Mutations in a minibinder designed against a zinc ribbon domain-containing protein

The target is a zinc ribbon domain-containing protein from Gammaproteobacteria.

Target sequence: MERCPCCNARLRERIVCARCQADLSVLIHSAQAAEAWLSIAMDYLATGELEQSITALEFSLALNKTQLAFVFRDFMIEQQTQKILNLLAEKQVLAAKQILYAMRGLFAYSAGLQKLNTFNDYLLLNPQP

Starting binder sequence: MKLTKEQRQAVKDNAKNFVRDVLEGDDKKIIKAFDKVLNGFSDKQLAPILFLTNSPHSKDGKEFKKELAKVKTPEELEALVLKAVAKLEKQ

Folding the sequences together gives this model.
């Protein structure tokens, strides 16, 4: 945070604005915590812990909405969509459902995941030889 | 994956700051070479960059940081980045 959100004065690494005396400690802590949670989310995905990654991403976004977090969210959706498609091509319908269930908090951001979830549920109800 | 212009810039800026932090400085020739490589990447190729620069506890992130700390020339940076992205694209 480079400028006071109340008066637009430069903060120069202060947590209290020198111009208007606004205490910005809660906003600065929220942004720093969101950054930490985003890094944790990326580490979890890199080590294969999908559900923990999504939970950490949700914490990050609840604290501060950043372009980097949106990029990570969209990358995760694309990566997991491809994994689901590969699993379905191998007739691994239950495994695909496990990923879809972990991704449920992100369905609002992907029509593709919603459609895959509907299709996967159909396959669960109509087993194929 | 399709990134907006603002999103591409956010990934690139984050990655350049990571390089500055690892090298403990702003070597203009090295940062310029990195920017040139990043500008040539597709949106999909920026995803490995995002992970390498933000997953310091993963095996690949630790390896990238270790090798980056040894870089002294723009040519070494370009080779490292291309190798690291290509490795992750195979996974």
């Amino acid at each position: 945070m480079e400028r006071c959100p109340c008066c637009n004065a430069r903060l120069r690494e202060r947590i209290v604005c020198a111009r208007c005396q606004a205490d910005l400690s809660v906003l600065i802590h929220s942004a720093q915590a969101a950054e930490a949670w985003l890094s944790i989310a990326m580490d979890y995905l890199a080590t294969g812990e999908l559900e923990q990654s999504i939970t950490a991403l949700e914490f990050s976004l609840a604290l501060n909405k950043t372009q980097l977090a949106f990029v990570f969210r969209d990358f995760m959706i694309e990566q997991q969509t491809q994994k689901i498609l590969n699993l379905l091509a191998e007739k691994q319908v239950l495994a695909a459902k496990q990923i879809l269930y972990a991704m449920r908090g992100l369905f609002a951001y992907s029509a593709g995941l919603q459609k895959l979830n509907t299709f996967n549920d159909y396959l669960l109800l109509n087993p194929q030889p | 994956m399709k990134l907006t212009k603002e999103q591409r810039q956010a990934v690139k800026d984050n990655a350049k700051n990571f390089v500055r932090d690892v090298l403990e400085g702003d070597d203009k020739k090295i940062i310029k070479a990195f920017d040139k490589v990043l500008n040539g990447f597709s949106d999909k190729q920026l995803a490995p960059i995002l992970f390498l620069t933000n997953s310091p506890h993963s095996k690949d992130g630790k390896e990238f940081k270790k090798e980056l700390a040894k870089v002294k020339t723009p040519e070494e940076l370009e080779a490292l980045v291309l190798k690291a992205v290509a490795k992750l694209e195979k996974q």

Every structure and binding outcome described here is a computational prediction, not a measurement.

Round 1. The binder receives M1S, E6D and N14I. The N-terminal M1 lies against target D74 and F75 and makes a backbone hydrogen bond to E78, while E6 and N14, in helix 1, touch target Q67 and L68 respectively. The prediction suggests much poorer binding than for the starting design, with no reliable placement on the target. Serine may be too small to cover F75, though any of the three mutations could be responsible.

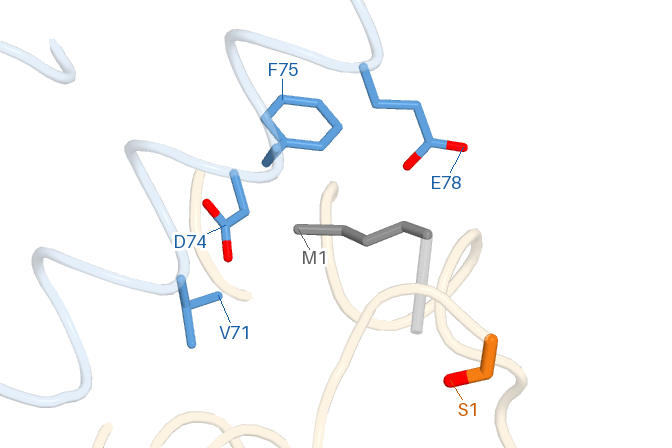
M1S overlaid on the earlier design's pose near target V71, D74, F75 and E78, with the old side chain gray, the new one orange and target residues blue. Only one of the repeated predictions is pictured each time, with dashes for its possible hydrogen bonds; the text counts only contacts that most of the models share.

Round 2. M1A shortens the same methionine, and A10G alters a helix 1 residue that grazes target Q67 and L68. Carrying both, the binder is predicted to bind far worse than the starting design. Its position becomes uncertain, perhaps because alanine offers little nonpolar surface or because glycine loosens the helix.

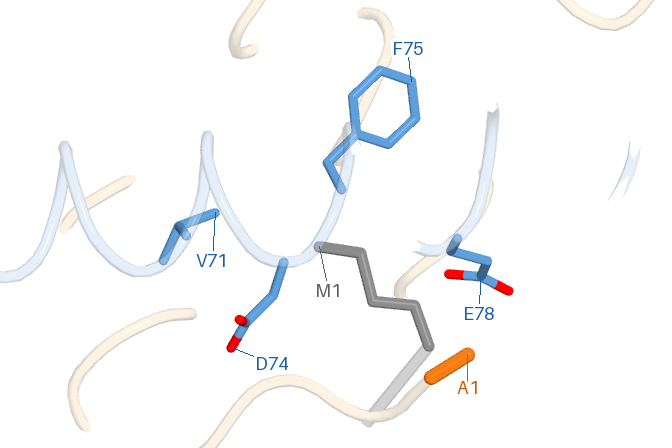
M1A overlaid on the earlier pose, with target V71, D74, F75 and E78.

Round 3. M1L and E6L revisit the contacts around target F75 and Q67, and S55N changes a loop residue resting on target D43. This mutant is classed as strongly reducing predicted affinity. No dependable complex emerges. Leucine preserves hydrophobicity at position 1, so either shape matters there or the other mutations do the damage.

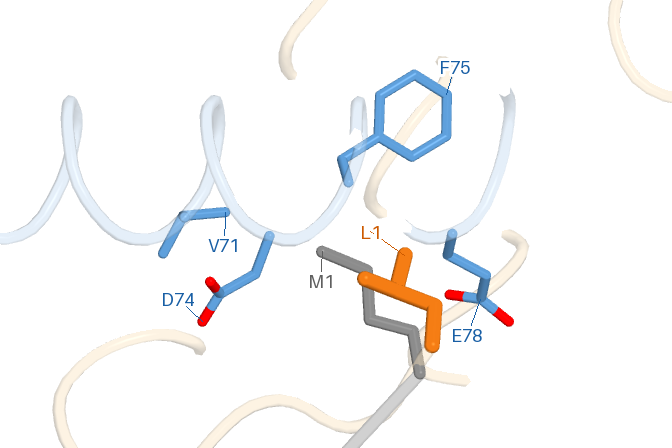
M1L overlaid on the earlier pose, with target V71, D74, F75 and E78.

Round 4. E6V, Q7P and A10Q all fall in helix 1, where E6 touches target Q67, Q7 touches Q67 and V71, and A10 brushes Q67 and L68. After these mutations, the binder likely binds much more loosely than the starting design. The modelled arrangement is unreliable. Proline, which lacks a backbone amide hydrogen, could disturb the helix, but its effect is not isolated.

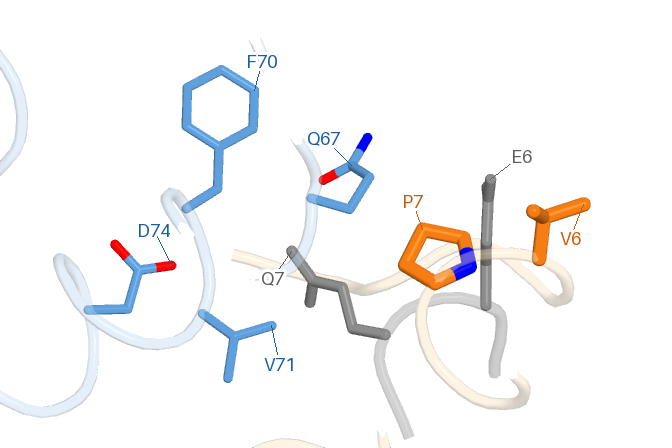
Q7P and E6V, with target Q67, F70, V71 and D74.

Round 5. E6I, Q7V and N14F replace polar residues facing target Q67, V71 and L68 with hydrophobic ones. The binder is expected to hold the target far more loosely than the starting design does. It finds no convincing position. Beta-branched residues suit helices poorly, and the polar Q67 may prefer polar neighbours.

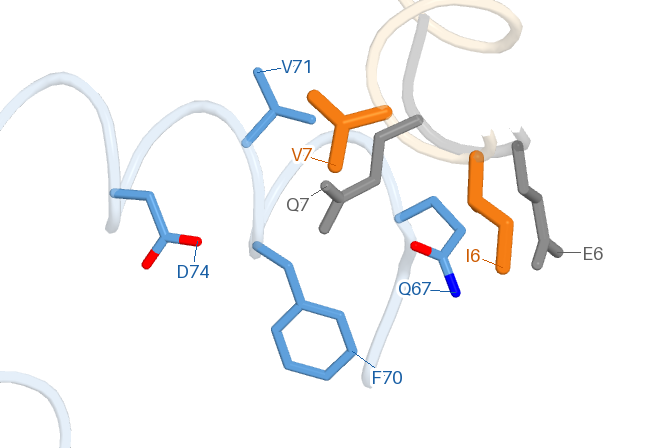
Q7V and E6I overlaid on the earlier pose, with target Q67, F70, V71 and D74.

Round 6. The mutations are L50H, F51W and H57F. In helix 3, L50 nestles among target M42, L68, V71 and F72, and F51 skims M42. The loop residue H57 touches target D43 and forms a backbone hydrogen bond with it. In predicted binding, this set greatly underperforms the starting design. Its contacts cannot be assigned with confidence, but placing polar histidine in a hydrophobic patch is a plausible cause.

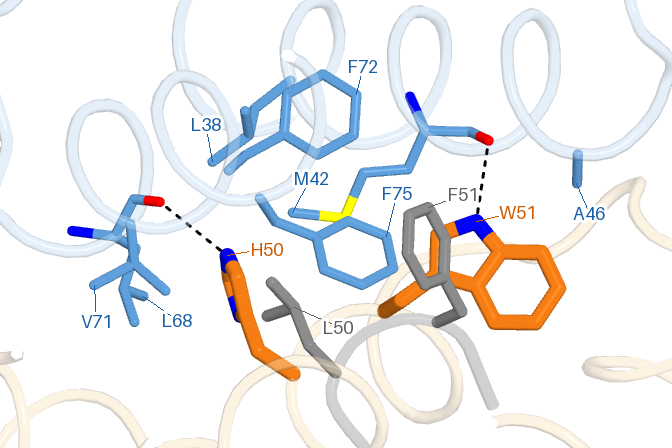
L50H and F51W, with target L38, M42, A46, L68, V71, F72 and F75.

Round 7. F51V and S55A trim residues that respectively brush target M42 and rest on D43. Modelling suggests much poorer binding than for the starting design. No trustworthy complex results, leaving it unclear whether the lost ring, the lost hydroxyl or their combination matters.

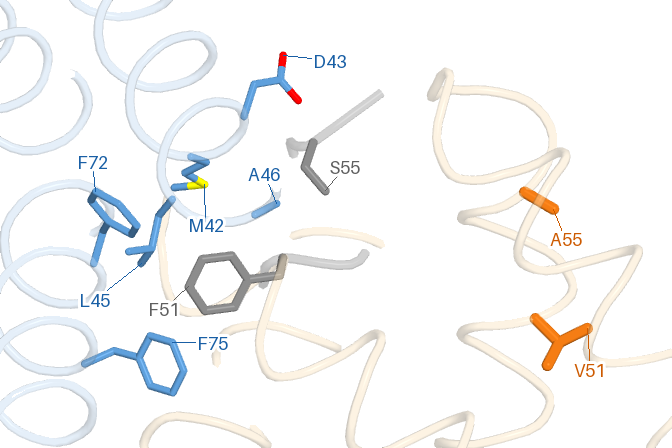
F51V and S55A overlaid on the earlier pose, with target M42, D43, L45, A46, F72 and F75.

Round 8. N14D adds a charge beside target L68, and H57S shrinks the residue whose backbone bonds with target D43. With these, the binder is predicted to bind better than the starting design, and both are carried forward. D14 stays against L68, while S57 retains the backbone bond and adds another hydrogen bond to D43. A small hydroxyl suits a carboxylate, which may explain the gain, although N14D could also contribute.

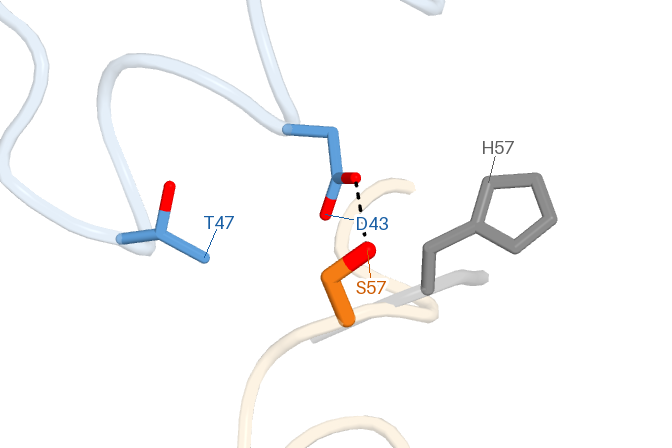
H57S, with target D43 and T47.

Round 9. N54W enlarges a helix 3 residue that touches target M42. The mutant is classed as sharply lowering predicted affinity relative to the best design so far. W54 spreads over target E35, L38, S39, M42 and L68, but the binder shifts: its K44 settles against target E78 and its P56 leaves D43. The bulky ring seems to gain local contact at the expense of the overall fit.

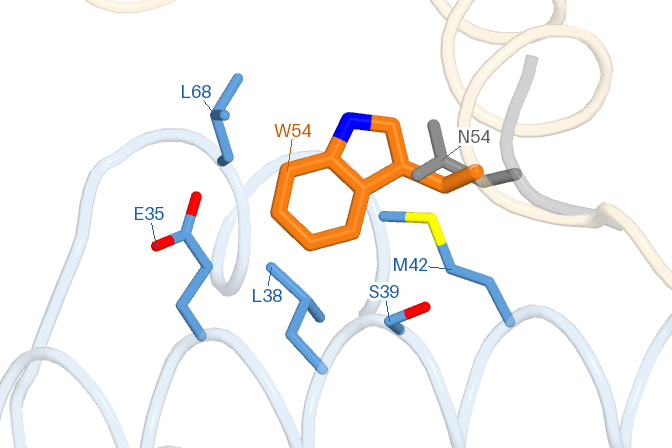
N54W, with target E35, L38, S39, M42 and L68.

Round 10. F51Y adds a hydroxyl to a ring that now lies against target A46. After this mutation, the binder likely binds much more weakly than the best design so far. Its placement is no longer reliable, suggesting that this largely nonpolar site tolerates the extra length or polarity poorly.

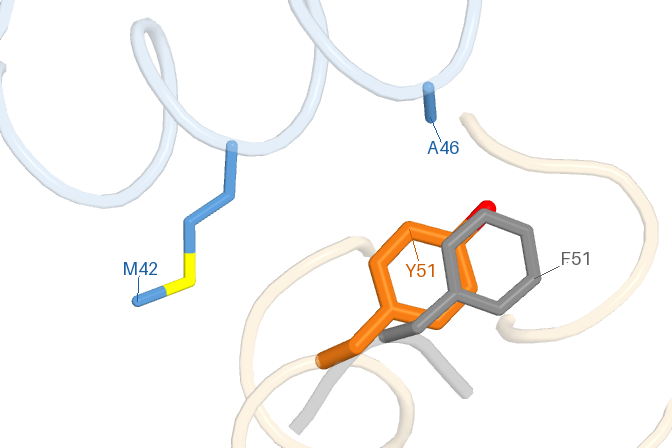
F51Y, with target M42 and A46.

Round 11. A10D changes a residue now seated on target L68, and S55G changes one in faint contact with target D43 and A46. The computed hold on the target is far looser than that of the best design so far. No clear binding arrangement remains. A charge against leucine or a more flexible loop could each account for this.

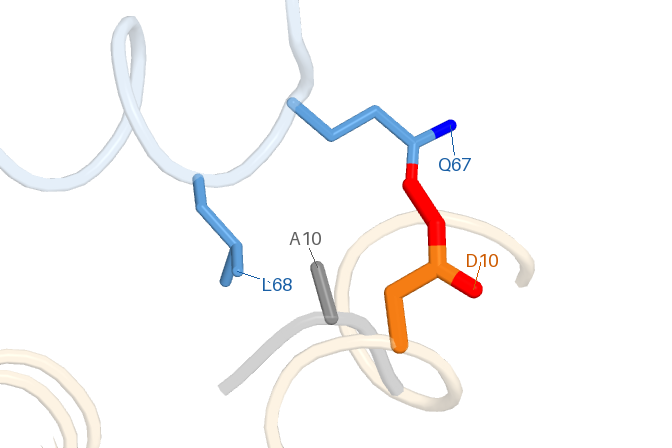
A10D, with target Q67 and L68.

Round 12. E6D, K44R and N54K alter residues that respectively touch target Q67, graze E78 and lie on M42. This set is predicted to underperform the best design so far. R44 forms a salt bridge with E78. K54 keeps M42 and adds a salt bridge with target E35 and a backbone hydrogen bond to S39, while binder S55 gains a hydrogen bond to D43. The shorter D6, however, loses steady contact. That loss may matter, and exposed salt bridges often contribute little because they compete with water.

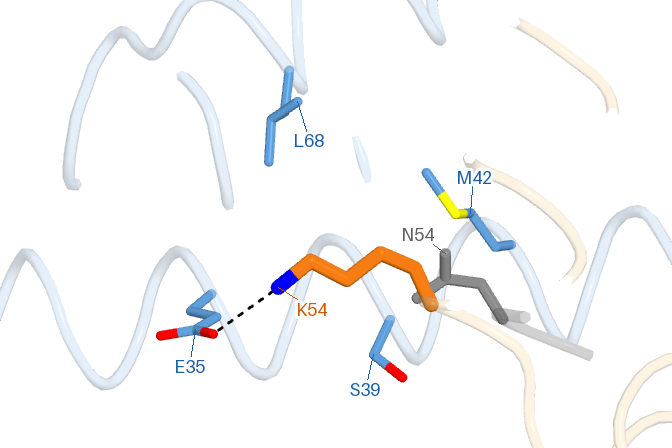
N54K, with target E35, S39, M42 and L68.

Round 13. P48K replaces a helix 3 proline that has no persistent contact with the target. The calculation suggests better binding than for the best design so far, and the mutation is kept. K48 only brushes target F75, but binder F51 gains contact with F72 and F75. The benefit is probably indirect: removing proline may let the helix sit better against these aromatic residues.

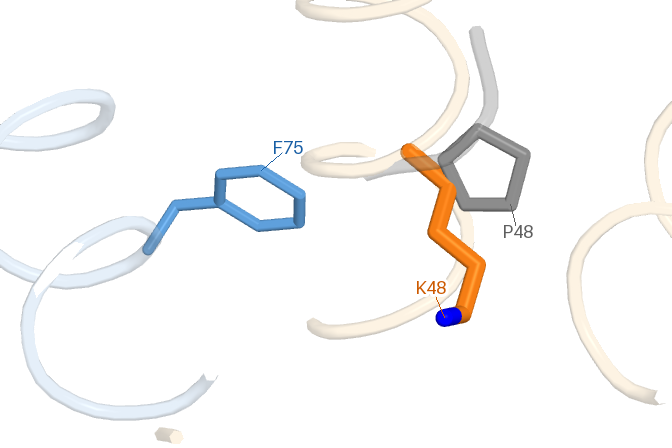
P48K, with target F75.

Round 14. I49L and F51V in helix 3 accompany A69K in helix 4. Neither I49 nor A69 steadily touches the target, whereas F51 now contacts target L45, A46, F72 and F75. Carrying these mutations, the binder is predicted to bind better than the best design so far, and all three are retained. V51 keeps F72 and F75, and L49 and K69 stay off the interface. Binder K48 settles onto F75, S58 reaches A46 and M1 forms its backbone bond to E78, although K44 loses a salt bridge with E78. The smaller valine may allow closer seating, but it shares the credit. F51V also appears in round 7, so its effect probably depends on the accompanying sequence.

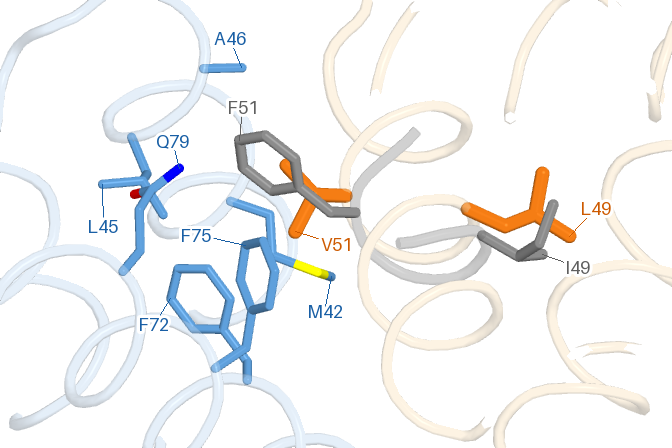
F51V and I49L, with target M42, L45, A46, F72, F75 and Q79.

Round 15. L50A shortens the leucine lying on target M42, L68 and V71, and N54M replaces another neighbour of M42. The mutant is classed as greatly reducing predicted affinity relative to the best design so far. No credible complex is obtained. Alanine probably leaves the hydrophobic patch underfilled, though a longer residue at 54 may also hurt, as it does in round 9.

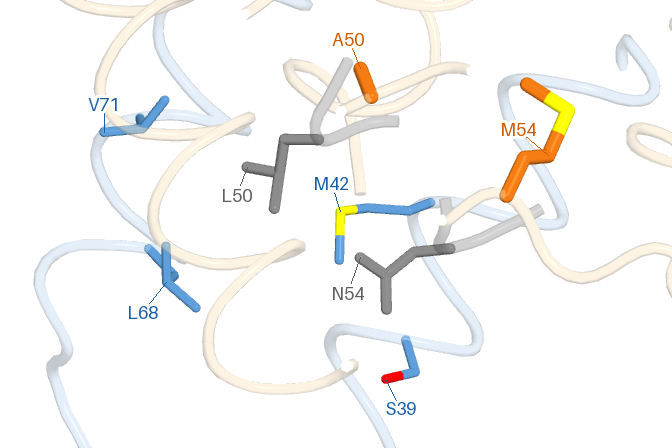
L50A and N54M overlaid on the earlier pose, with target S39, M42, L68 and V71.

Round 16. Q7M replaces a glutamine that hydrogen-bonds to target Q67 and touches V71, and S58V changes a loop residue on target A46. After these mutations, the binder likely binds far more loosely than the best design so far. M7 lies against target F70 and V71 but gives up Q67, while V58 remains on A46. Losing the hydrogen bond is a plausible cause, although valine could also strain the loop.

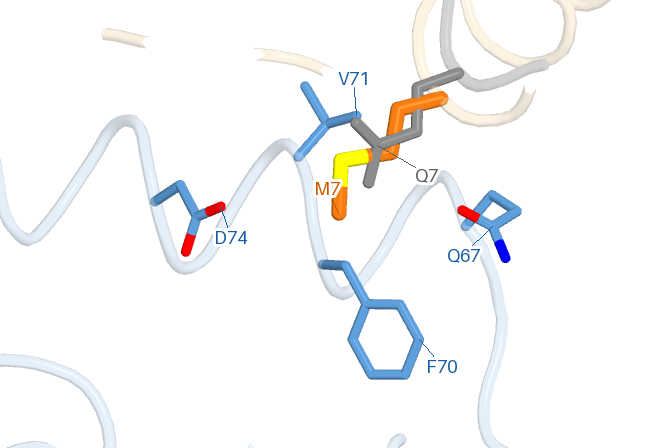
Q7M, with target Q67, F70, V71 and D74.

The best design overall is that of round 14, carrying N14D, P48K, I49L, F51V, H57S and A69K. Its interface is confidently modelled, and it is predicted to bind far better than the starting design.

Final binder sequence: MKLTKEQRQAVKDDAKNFVRDVLEGDDKKIIKAFDKVLNGFSDKQLAKLLVLTNSPSSKDGKEFKKELKKVKTPEELEALVLKAVAKLEKQ

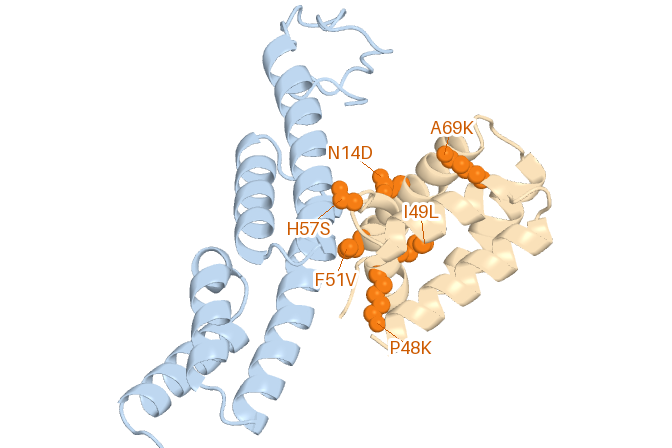
The final complex, with the target pale blue, the binder pale orange and side chains that differ from the start as orange spheres.

The predictions favor a binder that covers the target's helical hydrophobic patch with moderately sized nonpolar side chains: L50 on target M42, L68 and V71, and V51 on F72 and F75. Binder M1, L3, A10, V11 and A47 extend this cover, and lysine is preferred to proline at 48, beside F75. At the edges, they favor polar partners, with binder E6 and Q7 at target Q67 and a small hydrogen-bonding residue, S57, at target D43.

The clearest things to avoid are tryptophan at binder position 54 and tyrosine at 51, each unfavorable on its own. Every variant altering binder M1, E6, Q7, A10, L50 or S55 also has weaker predicted binding, but these positions change only in combination, so their individual importance is less certain. Extra contacts or salt bridges do not in themselves improve the prediction, and a well-seated helix 3 appears to matter more.